Q: The target is the flagellar export chaperone FlgN from Alteromonadaceae: MQSLQSALEQQISQLESLAALLDKELHLISTRNAEDLMNLLQQKEQTLDAIQDTDAFLNKHYQVQMSDTQPPAEAEALVARARKILEQCQYQTQINQRAVEQGQLRLTHLRNLMLEVRAKESLTYDKSGKPNSGRSGSGVQA

The starting design is a 63-residue minibinder: MSSPSPPSSPEDTLRYLRAWVKLQPRKFEEARGEDGELDVEEYLRRAGSISREEFEEVLREVS

Computed backbone of the complex, before any changes:
């Protein structure tokens, strides 16, 4: 049976992996690398599934183990760390959304790259684009 | 989602994490067509757009 501390450490590792994928996601949006972006999104989906599995274990066992006793200081510290990494993931996700929204003219170009060729040849350095419709303002959304 | 006051207990923090993480796969499914293909542009727009109503709905589900 997996210990509570081991599950929290696993969740932290998985959240760190997600943060790394989100950082790569921004770079791939910026460079219009459609094939690598599609591959990264598959990895992102798998990582999110793994985080959910670990969370399901934590939800079941953390509540039971802590409902009648004070949690160990080590467990509280790990949860606080997981929260900080989660906040970084939320923030980076919003940055990536902003990058997509602000480059919507440039995203027409990205869409064309993904439709034309899955391919090894890229149209890097093309920054053309026109309309700015539909873009949301400056609000932060979780 | 603008953060409310921070969760006050580890239990509340894990519940908050559970809600956010549960919503992320939904953003994939919302951008997936009937043929199973992901609209990458649509997904990227949706991934950062979680309304208060969406978050509160999932929070009730996981509570």
């Amino acid at each position: 049976m997996q210990s509570l501390q081991s599950a929290l450490e696993q969740q932290i590792s998985q959240l760190e992996s997600l943060a790394a994928l989100l950082d790569k996601e921004l770079h791939l949006i910026s460079t219009r690398n459609a094939e690598d972006l599609m591959n990264l999104l598959q990895q992102k989906e798998q990582t999110l599934d793994a985080i959910q599995d670990t969370d399901a274990f934590l939800n079941k066992h953390y509540q039971v183990q802590m409902s009648d006793t004070q949690p160990p200081a080590e467990a509280e510290a790990l949860v606080a760390r997981a929260r900080k990494i989660l906040e970084q993931c939320q923030y980076q996700t919003q940055i990536n959304q902003r990058a997509v929204e602000q480059g919507q003219l440039r995203l027409t170009h990205l869409r064309n790259l993904m439709l034309e060729v899955r391919a090894k040849e890229s149209l890097t350095y093309d920054k053309s684009g026109k309309p700015n419709s539909g873009r949301s303002g400056s609000g932060v959304q979780a | 989602m603008s953060s409310p006051s921070p969760p006050s207990s580890p239990e509340d923090t894990l519940r908050y994490l559970r809600a956010w993480v549960k919503l992320q796969p939904r953003k994939f499914e919302e951008a997936r067509g009937e043929d199973g293909e992901l609209d990458v542009e649509e997904y990227l727009r949706r991934a950062g757009s979680i309304s208060r109503e969406e978050f509160e709905e999932v929070l009730r589900e996981v509570s």

Where does it sit?

A: Against FlgN's helices, where hydrophobic side chains such as target L41, L48 and L86 lie among polar and charged ones. Every structure here is a model, and every binding outcome a prediction from those models, not a measurement.

Q: Binder G48, in helix 2, grazes target T93, Q94 and Q97. Does G48L enhance binding?

A: No, predicted binding drops sharply. The leucine meets target V100, the binder shifts, and contacts elsewhere disappear. There is probably too little room here.

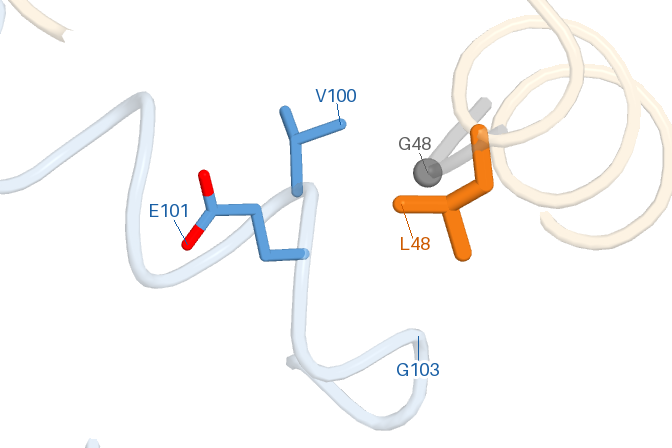
G48L near target V100 and E101, with the old residue gray, the new one orange and target residues blue. Throughout, dashed lines are the polar contacts of just the one model drawn; the text goes by what most predictions agree on, which may be fewer bonds.

Q: Binder V40 rests on target L37 and L41, while binder S5 and V58 have no lasting contacts. Which binds more strongly, S5P with V40P and V58T, or the starting design?

A: The mutant is predicted to be stronger and becomes the baseline. Binder P40 meets target M38, and binder R45 gains a salt bridge to target E101. Proline may steady the beginning of helix 2, though no substitution is isolated.

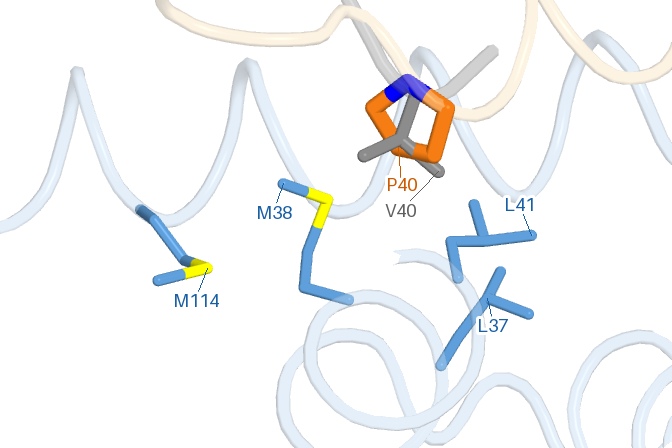
V40P near target L37, M38 and L41.

Q: Binder L38 touches target L41, and binder L44 touches target E25, I29 and V100. With L38F and L44F, would binding get stronger?

A: No, it is expected to weaken. The binder sits differently, with both rings against target A34. The original arrangement may not accommodate their combined bulk.

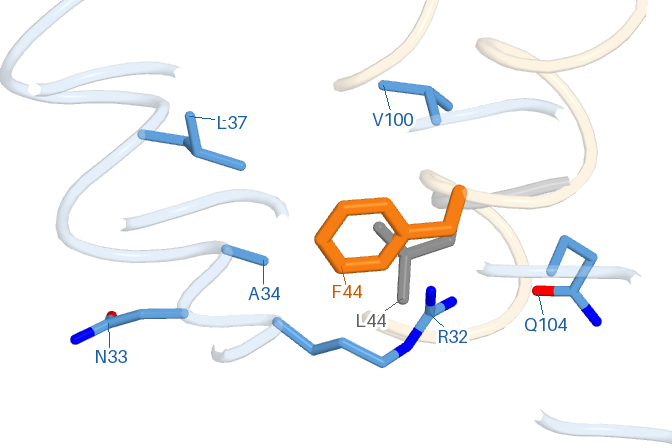
L44F near target R32, A34 and L37.

Q: Binder P10 lies against target Y62, E76 and V79, while binder R32 and R45 pair with target E45 and E101. Does combining P10F, R32N and R45V enhance binding?

A: No, predicted binding is far weaker, and the binder cannot be placed reliably. Removing both salt bridges or crowding position 10 could be responsible.

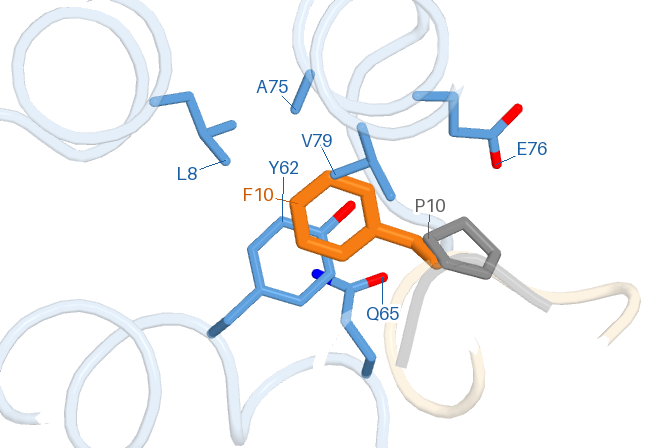
P10F overlaid on the baseline pose, near target Y62, E76 and V79.

Q: In helix 1, binder E11 grazes target M66, and binder F28 rests on target L41 and E45. How does E11R with F28Y rank against the baseline?

A: It appears stronger in the model and becomes the baseline. The tyrosine keeps the ring contacts and adds hydrogen bonds to the backbone of target L41 and E45. Binder R11 makes a backbone-to-backbone hydrogen bond with target M66. Either could help, but only the tyrosine's bonds involve a new side chain.

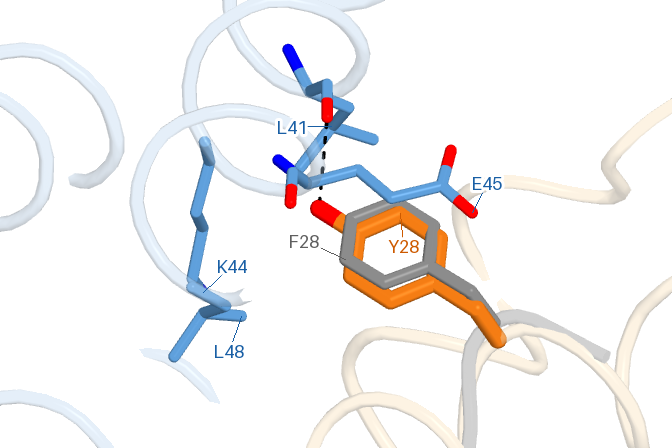
F28Y near target L41, E45 and L48.

Q: In the binder's loop, R32 pairs with target E45, while binder E37 and D39 lack regular partners. Would R32M, E37L and D39V together strengthen binding?

A: No, it would weaken, by this prediction. The methionine touches target M38, but the salt bridge goes, as do binder Y28's bonds to the target backbone. The added packing apparently cannot replace them.

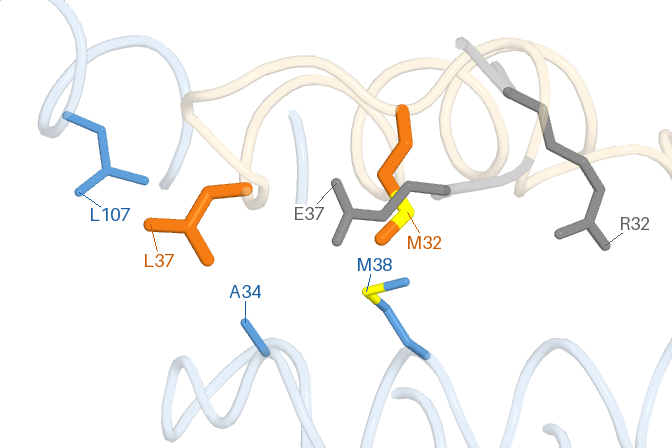
R32M and E37L near target A34, M38 and L107.

Q: Binder R11 bonds to the backbone of target M66, and binder R18 and R32 form salt bridges with target D55 and E45. Do R11I, R18K and R32G together enhance binding?

A: No, computed binding falls steeply, and no dependable placement emerges. Lysine keeps the charge, but glycine removes a salt bridge and may loosen the loop. Their separate effects are unknown.

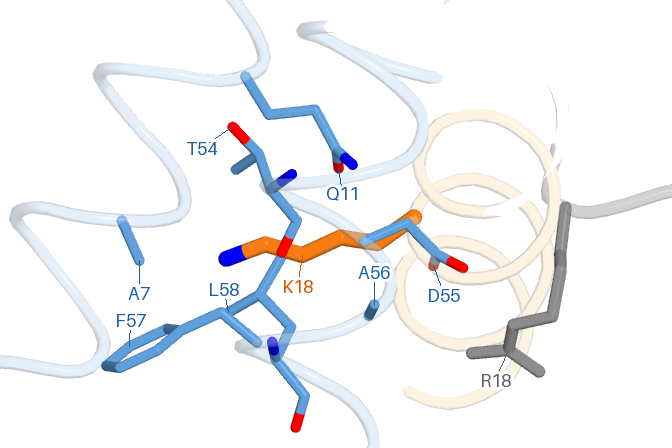
R18K overlaid on the baseline pose, near target Q11 and D55.

Q: Binder L17 nestles against target Q11, L15 and L86, while binder S2 and D39 have no stable contacts. Which is stronger, S2L with L17H and D39N, or the baseline?

A: The baseline, by a wide predicted margin. The binder shifts, and the histidine only brushes target L18, L48, C89 and Q90. A polar ring probably suits this leucine-rich patch poorly, though it is not the only change.

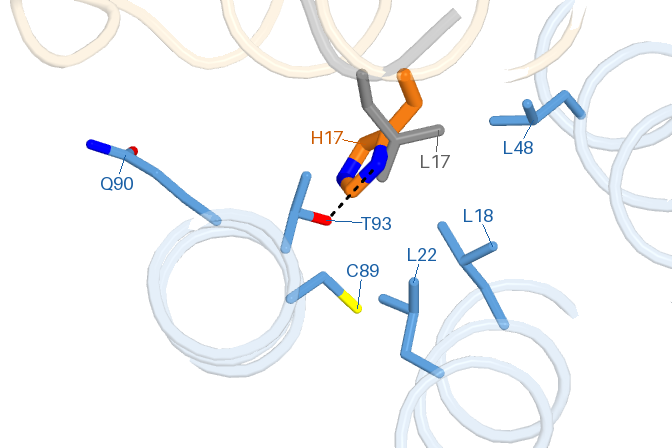
L17H near target L18, L48, C89 and Q90.

Q: Binder E37 has no consistent partner. If the binder carried E37Y, would binding get stronger?

A: No, it is expected to stay about the same, so the baseline stands. The tyrosine reaches target R118, a contact outside the main site that seems to add little.

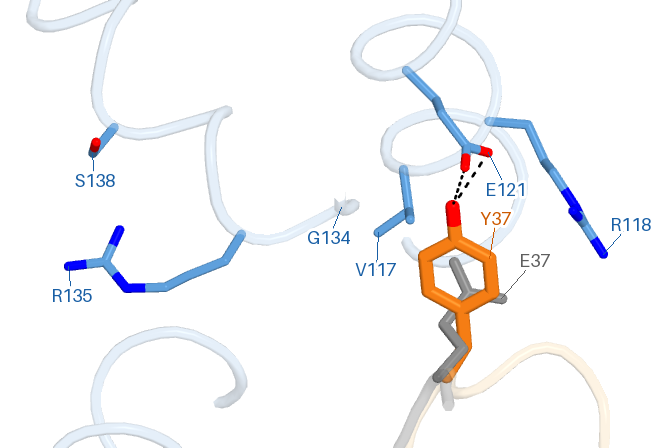
E37Y near target V117, R118 and E121.

Q: Binder P25, in helix 1, just skims target D49 and Q52. Does P25R enhance binding?

A: Yes, predicted binding improves, and this becomes the baseline. The arginine lies along target L48 and forms salt bridges with target E45 and D49. Positive charge suits that acidic patch, and removing proline may also help the helix.

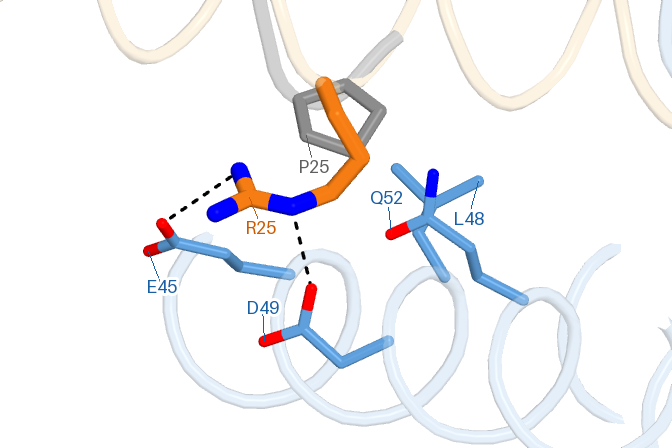
P25R near target E45, L48 and D49.

Q: Binder L17 touches target Q11 and L15, binder P40 touches target M38, and binder G48 grazes target T93, Q94 and Q97. How does L17W with P40M and G48Y rank?

A: The baseline is predicted to bind far more strongly. The mutant docks differently, with tryptophan against target L18 and L86, methionine against target I29 and L37, and tyrosine against target V100. Three larger residues probably overfill the original interface.

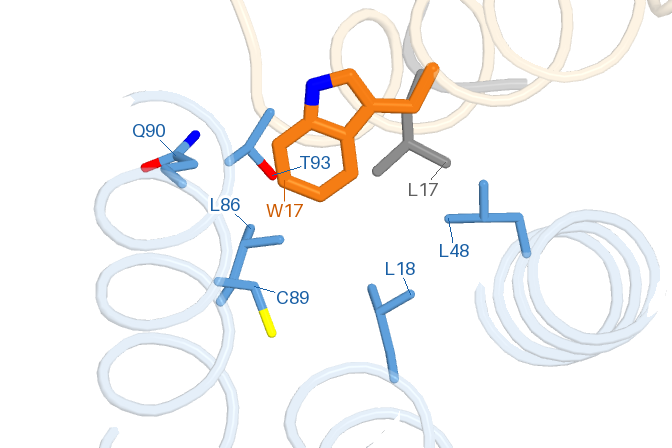
L17W near target L18, L48, L86 and C89.

Q: In this baseline, binder R11 only brushes target M66. Would R11D strengthen binding?

A: No, modelled binding stays about the same, and arginine is kept. The aspartate touches target S67, and its backbone bonds to that of target M66. Charge seems unimportant here, which hints that F28Y drove the earlier joint gain.

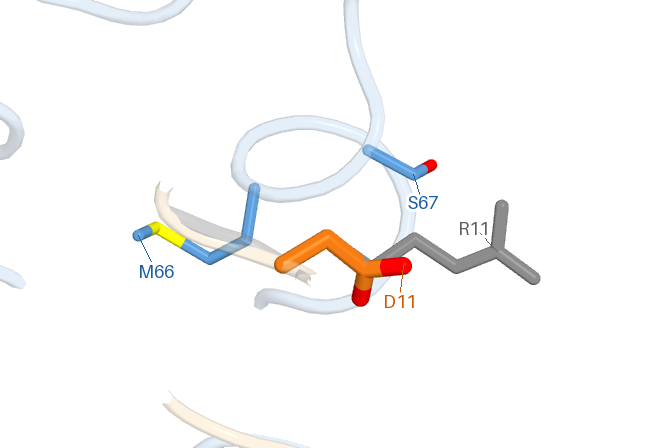
R11D near target M66 and S67.

Q: Binder Y43 leans on target L41 and hydrogen-bonds to target K44, while binder G48 sits near target Q97. Does Y43L with G48A enhance binding?

A: No, it greatly reduces predicted binding. The leucine keeps target L41 but loses target K44. The alanine meets target V100 and E101, with a backbone hydrogen bond to target Q97. Even a methyl group may be intrusive here, but losing the tyrosine could equally explain the drop.

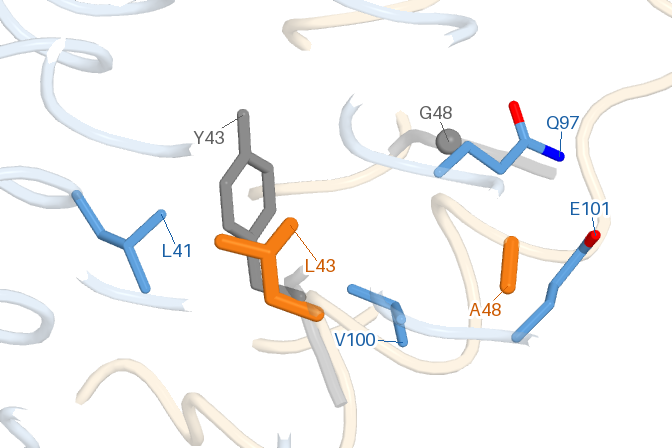
G48A and Y43L near target L41, Q97, V100 and E101.

Q: Binder L14 touches target M66, and binder R32 and R45 still pair with target E45 and E101. Which is stronger, L14F with R32M and R45P, or the baseline?

A: The baseline, as computed. The phenylalanine adds target L8 and V79, and the proline meets target V100, but both salt bridges vanish. That loss, or proline straining helix 2, may outweigh the extra packing.

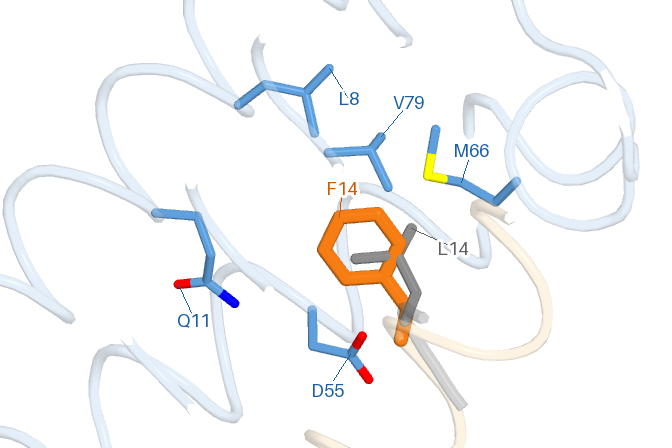
L14F near target L8, M66 and V79.

Q: Binder S2 grazes target Q94, and binder L44 sits against target E25, I29 and V100. Would S2D with L44F strengthen binding?

A: No, it is predicted to weaken. The aspartate finds no partner. The ring keeps leucine's contacts and adds others, including target L37 and L41, but binder Y43 no longer rests on target K44. Both mutants carrying L44F fare worse, suggesting that the ring disturbs its neighbors.

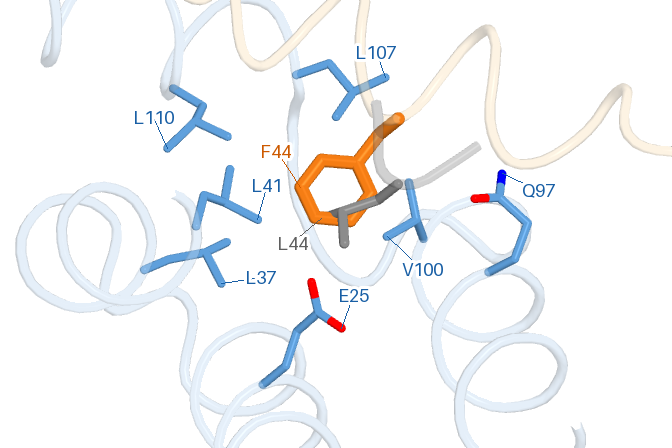
L44F near target E25, L37, L41 and V100.

Q: Binder R25 bridges target E45 and D49, and binder D39 now hydrogen-bonds to target T108. Does R25K with D39S enhance binding?

A: No, predicted binding is essentially unaltered, so the baseline stays. The lysine keeps the bridge to target D49 and bonds to target Q52, while the serine loses target T108. Either positive residue seems to serve at position 25.

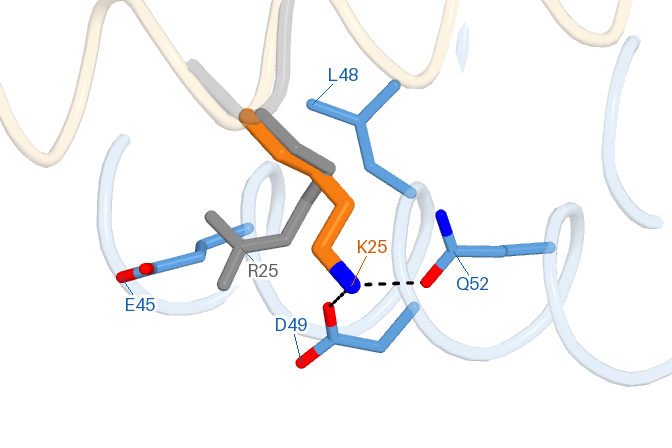
R25K near target E45, D49 and Q52.

Q: Which design is best overall?

A: The one carrying S5P, E11R, P25R, F28Y, V40P and V58T, predicted to bind far better than the start, with a confidently modelled interface: MSSPPPPSSPRDTLRYLRAWVKLQRRKYEEARGEDGELDPEEYLRRAGSISREEFEETLREVS

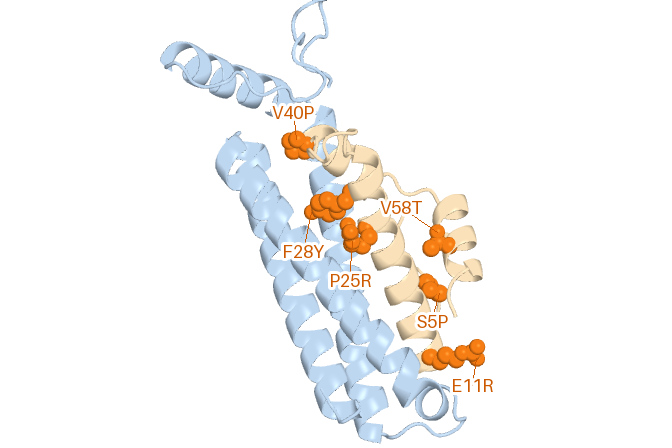
The final complex, with the target pale blue, the binder pale orange and side chains that differ from the start as orange spheres.

Q: What does this target want from a binder?

A: The predictions favor hydrophobic packing flanked by positive charge. Binder L17 covers target L15, binder W20 (never varied) covers target L18 and L86, and binder L44 meets target I29 and V100. Tyrosines at binder positions 28 and 43 combine packing with hydrogen bonds around target L41, K44 and E45. Binder R18, R25, R32 and R45 complement target D55, D49, E45 and E101, with the clearest evidence at position 25.

The predictions disfavor bulk at binder position 48, where glycine fares best. From combined substitutions, and so less certainly, they also disfavor replacing binder L17 or L44 with rings and giving up salt bridges for packing. Binder positions 11 and 37 tolerate the single substitutions tried, without predicted gain.